# Designing a nanobody against RimM

The target was ribosome maturation factor RimM from Desulfobulbales.

Target sequence: MAPQYPYPAEKFSLVGRVTKSHGLKGEIKVLPLQGDTEEFINYGRVALVATDGRMTELLDIVRWRAQGRQVILKLATIDNKSEADLTAGMGVLCNRHDLPVAAENSSGRELVGLEMLTVDNKVVGIIEAVSHTGAHPIMIVRDNGEEFLIPLVDDIIVDRQGSRLIIDPPPGLLDINRA

Starting nanobody, numbered sequentially along the chain: QVQLQESGGGLVQAGGSLRLSCAASGGKFVISAMAWFRQAPGKAREFAAGINLFTDTTDYEDSVKGRFTISRDNAKNTMYLQMNSLKPEDTAVYYCAARLTYTEYVRRNPEDYGYWGKGTQVTVSS

In silico complex, binder last:
């Protein structure tokens, strides 16, 4: 199961997840959960939320840069590796007022957190993020540490049933697109 | 660490009013909820009033509802308890409590709150 974060959703949107610290001077690696890595230029400030619901203040993004499908952020007040290490696994929240309307509507955010299954009822995993860095949006699906990259295209999506997304992938897709 | 400091307690005649304040400081995490608990002599510490600081949702123990009003200053980490129509039964040490973990509902159990002030005495004379 992907981590869930209790937070006041009327005020904040979950836009990323901290995967690990980076370097010695407080940088953190963040997997975007909505849109692509370039969306982080729009946020300005983010808060970090633990799975138990403790949340920081909104912290200025001092600098950011893309690294593959993740971003490396430097946040104000997180200045060394020890502080950055404590952030691993936390969710990244932005104020809903800082979201572009187009990004919110087109990001696939409503898919993040859903369980993905095949038409044969085989569990693929939990949709952790939707990436827009390629020609098509890609769902990043995680199962026990394994990562599957599933195109978000109508040809593959069969149905949505509550908290589940049902797919009918072409043969071999789940074997080839492991990251 | 979060530190909480109560003020505003004292001696008041029945029917009177007091306003308690609780100033919060310190800590790396925002406070998601605050509450007032009270402890009368020989009794357990009991919930009186609480507020969710993200939604401003409030909750009151039945015996104080309509007489006590919890509020907060948005610009300061300060919570208030306006206590009107005070009765001798309101005599207690009043404790400010804070919770960092977000929940949608105001929690009423002392175990749900991780940070506590030292308490302020409220005495209501006949």
């Amino acid at each position: 199961m992907a981590p869930q974060y209790p937070y006041p959703a009327e005020k904040f949107s979950l836009v990323g997840r901290v995967t690990k610290s980076h370097g010695l001077k407080g940088e953190i690696k963040v997997l975007p959960l909505q849109g692509d890595t370039e969306e982080f230029i729009n946020y300005g400030r983010v808060a970090l939320v633990a799975t138990d619901g403790r949340m920081t203040e909104l912290l200025d993004i001092v600098r950011w840069r893309a690294q593959g499908r993740q971003v490396i952020l430097k946040l104000a007040t997180i200045d060394n590796k020890s502080e950055a290490d404590l952030t691993a696994g936390m969710g990244v929240l932005c104020n809903r007022h800082d979201l572009p309307v187009a990004a919110e509507n087109s990001s696939g955010r409503e898919l993040v957190g859903l369980e993905m299954l095949t038409v044969d009822n085989k569990v693929v995993g939990i949709i952790e993020a939707v990436s827009h860095t390629g020609a098509h949006p890609i769902m990043i699906v995680r199962d026990n540490g394994e990562e599957f990259l599933i195109p978000l295209v109508d040809d593959i999506i069969v149905d949505r049933q509550g908290s589940r997304l049902i797919i009918d992938p072409p043969p071999g897709l789940l074997d080839i697109n492991r990251a | 660490q979060v530190q909480l400091q109560e003020s505003g307690g004292g001696l008041v005649q029945a029917g009177g009013s007091l306003r308690l304040s609780c100033a919060a400081s310190g800590g790396k995490f925002v406070i998601s909820a605050m509450a007032w608990f009270r402890q009368a002599p020989g009794k357990a510490r009991e919930f009186a009033a609480g507020i969710n600081l993200f939604t401003d949702t409030t909750d009151y123990e039945d015996s104080v509802k309509g007489r006590f009003t919890i509020s907060r200053d948005n610009a300061k980490n300060t919570m208030y308890l306006q206590m009107n129509s005070l009765k001798p039964e309101d005599t207690a040490v009043y404790y400010c409590a804070a919770r960092l973990t977000y929940t949608e509902y105001v929690r009423r159990n002392p175990e749900d709150y991780g940070y506590w002030g030292k308490g302020t005495q409220v005495t209501v004379s006949s």

All structures and outcomes here were computed, with each effect judged by comparing predicted interfaces rather than by measurement.

## 1. Tyr102Asn

We began with Tyr102Asn in the binder's CDR3, and it was predicted to be very damaging. The tyrosine had rested against the target's Pro6, Tyr7 and Pro8, with a backbone hydrogen bond to Gly53. Asparagine gave no reliable binding pose, probably because a small amide cannot replace a ring lying against prolines. The starting design remained our baseline.

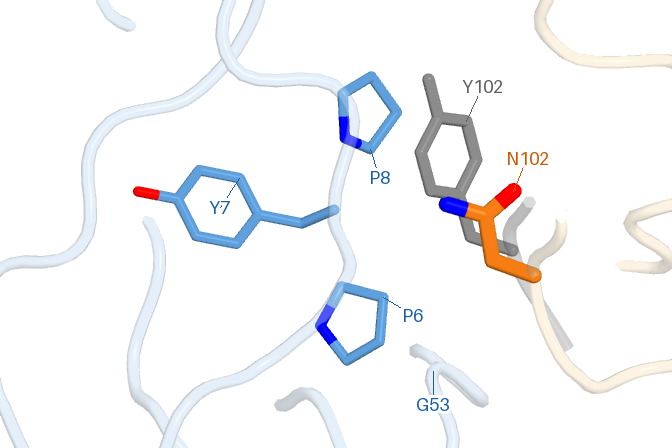
Tyr102Asn, with the old side chain gray, the new one orange, and the target's Pro6, Tyr7, Pro8 and Gly53 blue. Here and below, any dashes link polar atoms that lie close in one sampled model; the description keeps to bonds found in a majority of the models.

## 2. Phe54Tyr + Leu100Pro

With Phe54Tyr + Leu100Pro, the modelled interface deteriorated sharply. Phe54, in CDR2, had sat against the target's nonpolar Pro8, Phe12 and Met55, and Leu100, in CDR3, against Arg54. The variant had no dependable pose. A hydroxyl might suit that greasy patch poorly, or proline might distort the loop; we could not separate the two.

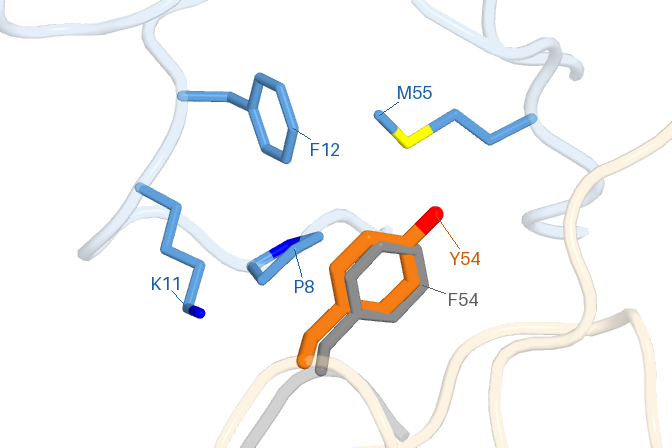
Phe54Tyr beside the target's Pro8, Lys11, Phe12 and Met55.

## 3. Tyr102Trp

Tyr102Trp was predicted to be tolerated, performing about like the baseline, which we kept. Tryptophan still covered the target's Pro6, Tyr7 and Pro8, and traded the backbone hydrogen bond with Gly53 for a bond to the backbone of Tyr7. This suggested that a broad aromatic face mattered more than the exact bond.

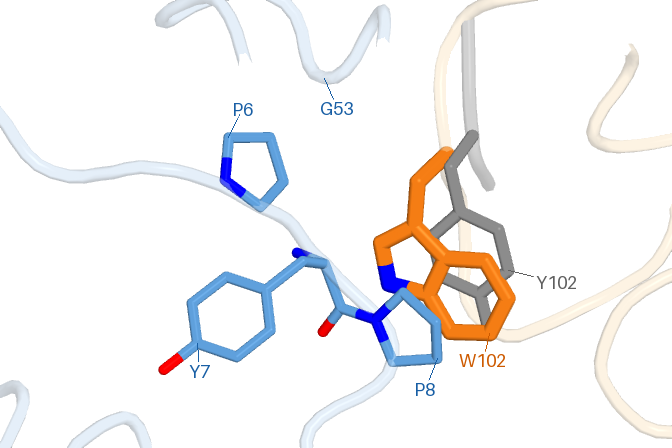
Tyr102Trp with target residues Pro6, Tyr7, Pro8 and Gly53.

## 4. Thr55Leu + Leu100Glu

The modelled interaction got stronger with Thr55Leu + Leu100Glu, and this became the baseline. The binder's Thr55, in CDR2, had lacked a consistent partner, whereas leucine reached the target's Glu10. Glu100 lay against the target's Arg54 as leucine had, perhaps adding charge attraction, though no salt bridge was seen. Either substitution could have supplied the gain, which came even though the binder's Val30 lost its packing against the target's Met55.

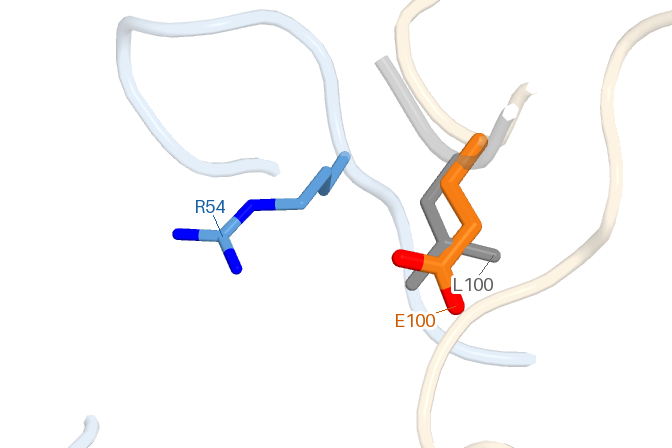
Leu100Glu next to the target's Arg54.

## 5. Lys28Leu + Leu55Ile

Lys28Leu + Leu55Ile was predicted to be very harmful. In CDR1, Lys28 had grazed the target's Leu86, and leucine grazed Thr56 instead. Ile55 only brushed the target's Pro8, Glu10 and Lys11, giving up leucine's firmer contact with Glu10. Meanwhile, the binder's Phe29 and Val30 gained packing on the target's Met90 and Met55, respectively. Isoleucine's branching near the backbone may have fitted poorly, but these contacts hardly explained so large a drop.

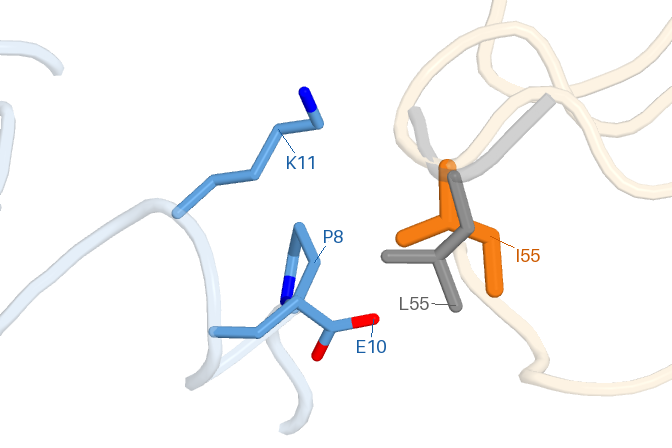
Leu55Ile near the target's Pro8, Glu10 and Lys11.

## 6. Tyr102Ile

Under Tyr102Ile, the modelled interaction got much weaker. No credible pose remained to replace tyrosine's contacts with the target's Pro6 to Pro8 and Gly53. Isoleucine is hydrophobic but has no flat ring, so greasiness alone seemed insufficient here.

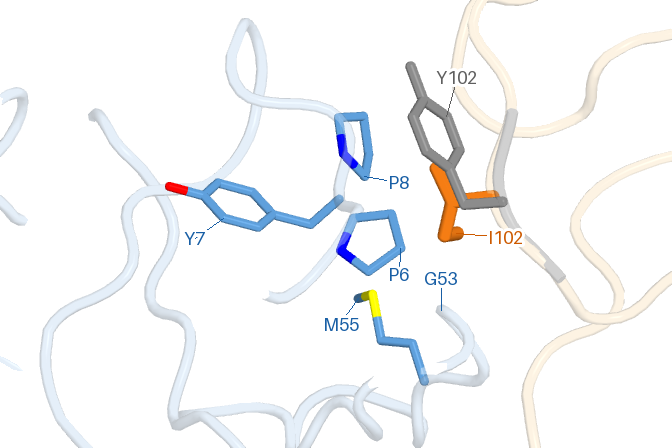
Tyr102Ile among target residues Pro6, Tyr7, Pro8, Gly53 and Met55.

## 7. Phe29Trp

Phe29Trp, in CDR1, was predicted to be advantageous, and we carried it forward. In the baseline, phenylalanine lay against the target's Arg54, Met55 and Thr56. Tryptophan kept these neighbours and also reached Met90, a contact the starting design had made. The larger ring probably filled this surface better, with methionine's flexible, nonpolar side chain a natural partner.

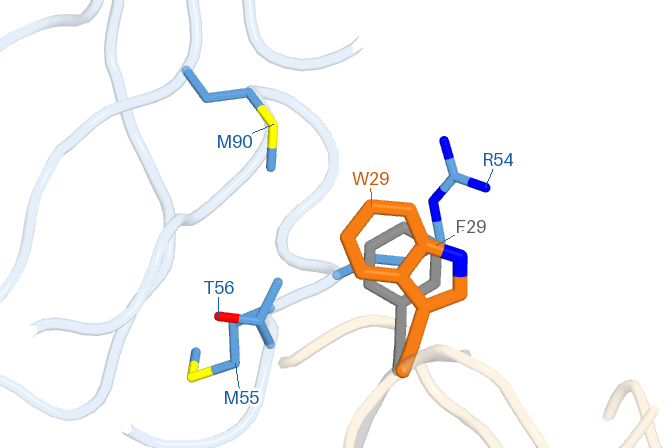
Phe29Trp with the target's Arg54, Met55, Thr56 and Met90.

## 8. Phe54Val + Tyr102Gly

Phe54Val + Tyr102Gly made the modelled interface deteriorate severely, leaving no trustworthy pose. Both original rings had touched the target's Pro8, with Phe54 extending to Phe12 and Met55, and Tyr102 to Pro6, Tyr7 and Gly53. Removing both presumably stripped away much of the packing, though neither loss was isolated.

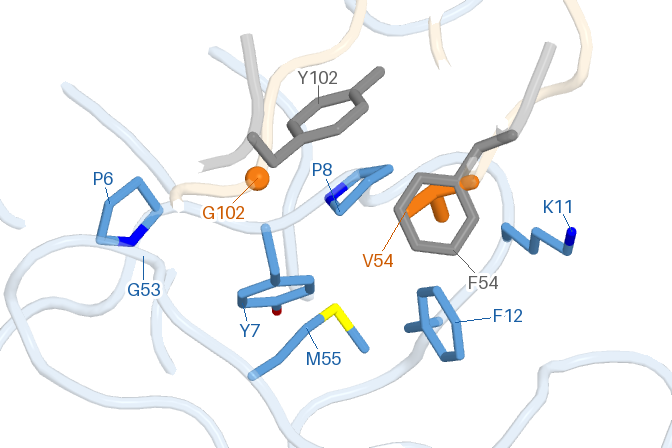
Phe54Val + Tyr102Gly around the target's Pro6 to Pro8, Lys11, Phe12, Gly53 and Met55.

## 9. Val30Leu + Tyr102Val

For Val30Leu + Tyr102Val, the modelled interaction got far weaker, and the binder could not be placed reliably. Val30, in CDR1, had formed a backbone hydrogen bond with the target's Met55 and nestled against Met55, Thr56 and Glu57. Losing the ring at binder position 102 could have been enough by itself, so we learned little about leucine.

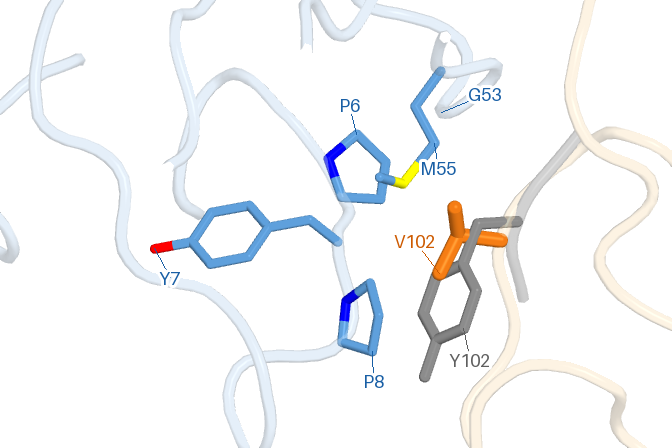
Tyr102Val beside target residues Pro6, Tyr7, Pro8, Gly53 and Met55.

## 10. Trp29Gly + Glu100Ser

Trp29Gly + Glu100Ser was predicted to be highly damaging, with no convincing pose. Trp29 had spanned the target's Arg54 to Thr56 and Met90, while Glu100 only skimmed Gly53 and Arg54 in this baseline. That made the missing tryptophan the likelier cause, although the lost charge might have contributed.

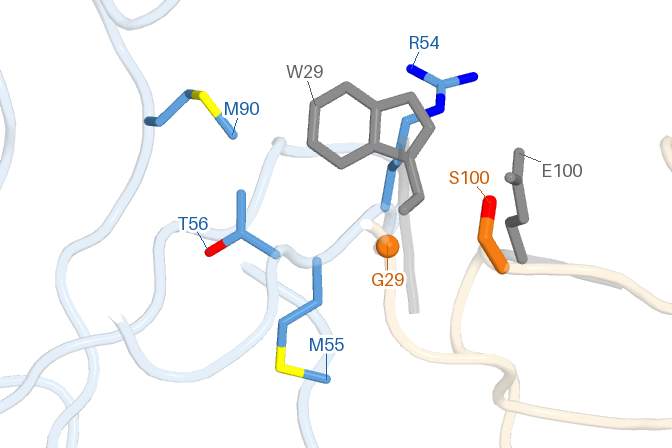
Trp29Gly + Glu100Ser near the target's Arg54, Met55, Thr56 and Met90.

## 11. Thr101Tyr + Tyr102Ser

With Thr101Tyr + Tyr102Ser in CDR3, the modelled interface deteriorated greatly, and the pose became uncertain. Thr101 had only lightly touched the target's Asp52, Gly53 and Arg54. A tyrosine there apparently could not make up for removing the neighbouring ring from the target's Pro6 to Pro8.

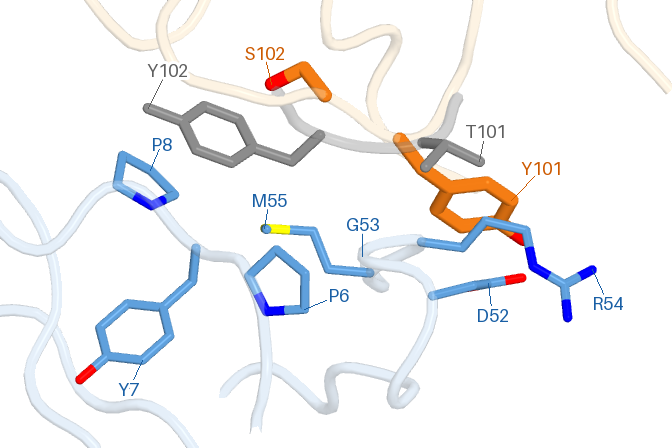
Thr101Tyr + Tyr102Ser laid onto the baseline's pose, with the target's Pro6 to Pro8 and Asp52 to Met55.

## 12. Lys28Ile

Lys28Ile was predicted to be harmful. Lysine's faint contact with the target's Leu86 disappeared, and isoleucine found no steady partner. The binder's Leu55 also lost its packing against the target's Glu10. A small shift in the pose might have linked these changes, but the contacts left the cause unclear.

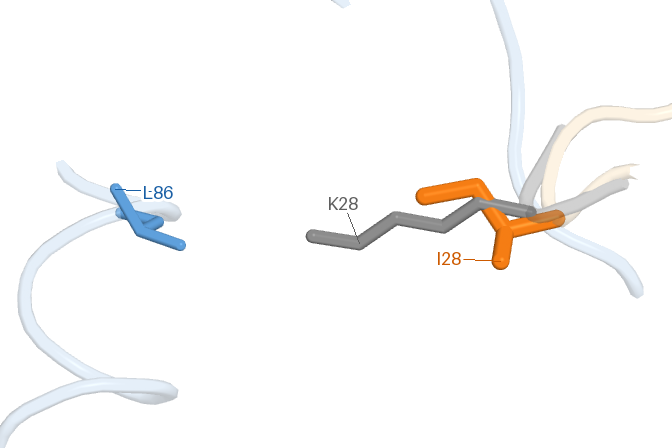
Lys28Ile and the target's Leu86.

## 13. Val30Ile + Phe54Arg

The modelled interaction got weaker with Val30Ile + Phe54Arg. Ile30 kept the backbone bond to the target's Met55 and the packing on Met55 and Glu57, but lost Thr56. The binder's new Arg54 still touched the target's Pro8 and Met55, and hydrogen-bonded to Lys11 and the Gly53 backbone, but lost Phe12. Elsewhere, the binder's Leu55 gained contact with Pro8, and its Tyr102 switched backbone partners from Gly53 to Asp52. The new polar bonds seemingly did not repay the lost packing, though either substitution could have been responsible.

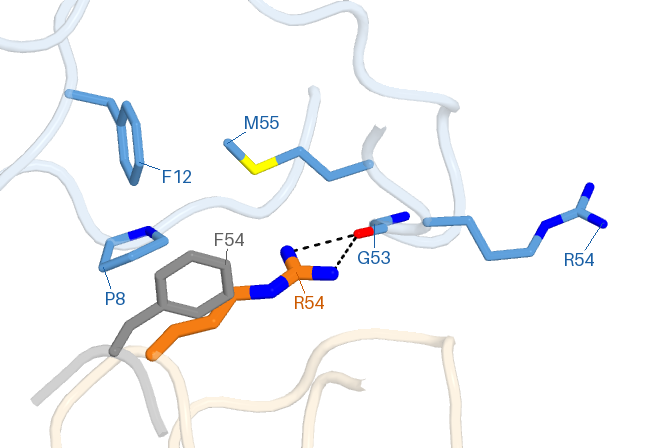
Phe54Arg among the target's Pro8, Phe12, Gly53, Arg54 and Met55.

## 14. Tyr102Ile

We then saw Tyr102Ile on the baseline containing Trp29, where it was predicted to be very harmful. Once more there was no reliable pose. The improved CDR1 apparently could not substitute for tyrosine's hold on the target's Pro6 to Pro8 and Gly53.

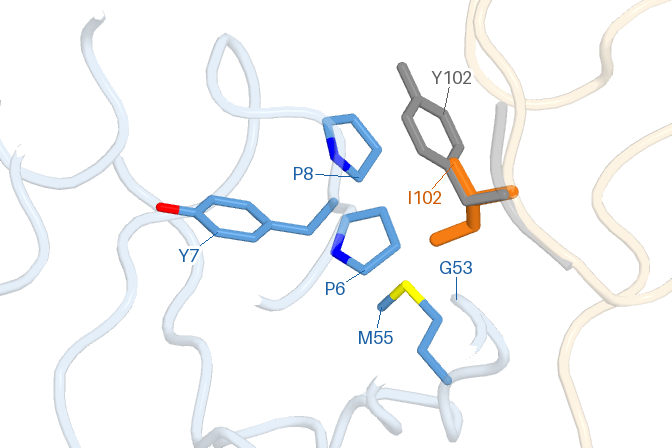
Tyr102Ile with the target's Pro6, Tyr7, Pro8, Gly53 and Met55.

## 15. Thr101Lys

With Thr101Lys, the modelled interface improved, giving us a new baseline. Where threonine had merely skimmed the target's Asp52 to Arg54, lysine packed against Asp52 and Arg54. Its longer chain probably closed the gap, and its positive charge may have suited Asp52, although no salt bridge appeared.

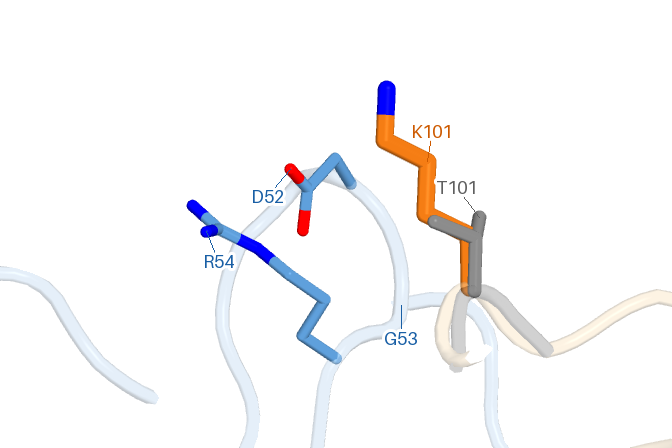
Thr101Lys beside the target's Asp52, Gly53 and Arg54.

## 16. Lys28Phe + Tyr102Ile

Lys28Phe + Tyr102Ile was predicted to be severely damaging and yielded no dependable pose. Lys28 had only brushed the target's Leu86, whereas Tyr102 had covered Pro6 to Pro8 and bonded to Gly53. Since Tyr102Ile alone had already undone the pose, phenylalanine's own effect remained unknown.

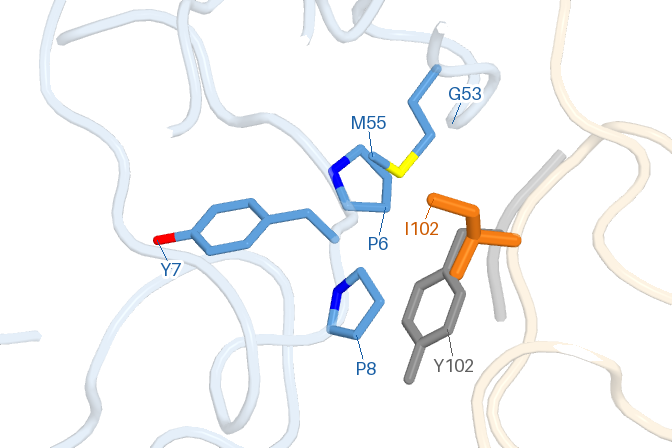
Tyr102Ile near target residues Pro6, Tyr7, Pro8, Gly53 and Met55.

## What the predictions favored

The best design was variant 15, carrying Phe29Trp + Thr55Leu + Leu100Glu + Thr101Lys. Its interface was confidently modelled, and its predicted interaction was far stronger than the starting design's.

Final sequence: QVQLQESGGGLVQAGGSLRLSCAASGGKWVISAMAWFRQAPGKAREFAAGINLFLDTTDYEDSVKGRFTISRDNAKNTMYLQMNSLKPEDTAVYYCAAREKYTEYVRRNPEDYGYWGKGTQVTVSS

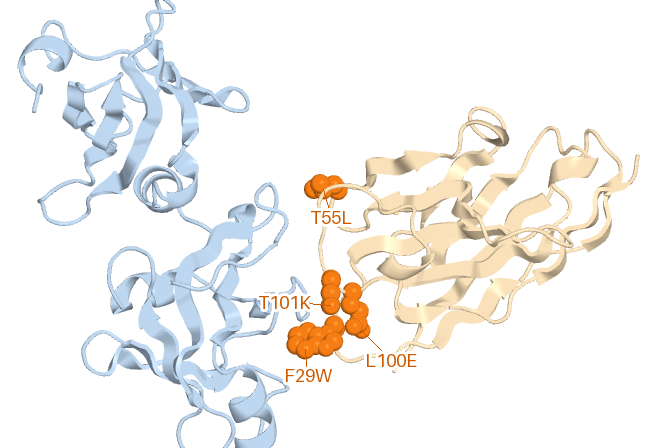
The final complex, with the target pale blue, the binder pale orange, and side chains differing from the start as orange spheres.

Above all, the predictions favored an aromatic ring at binder position 102, tyrosine or tryptophan, against the target's Pro6 to Pro8. They also favored tryptophan at 29, spanning the target's Arg54 to Thr56 and Met90, and a long lysine at 101 against Asp52 and Arg54. Leu55 and Glu100, beside the target's Glu10 and Arg54 respectively, helped as a pair.

Phe54 on the target's nonpolar patch and Val30, with its backbone bond to the target's Met55, looked worth keeping, though neither was changed alone. The binder's Glu104 lay near the target's like-charged Glu10, a possible liability left untested.

The predictions argued against small or aliphatic residues at binder position 102, against hydrophobic replacements for Lys28, of which only isoleucine was tested alone, and, more tentatively, against giving up the rings at 29 and 54.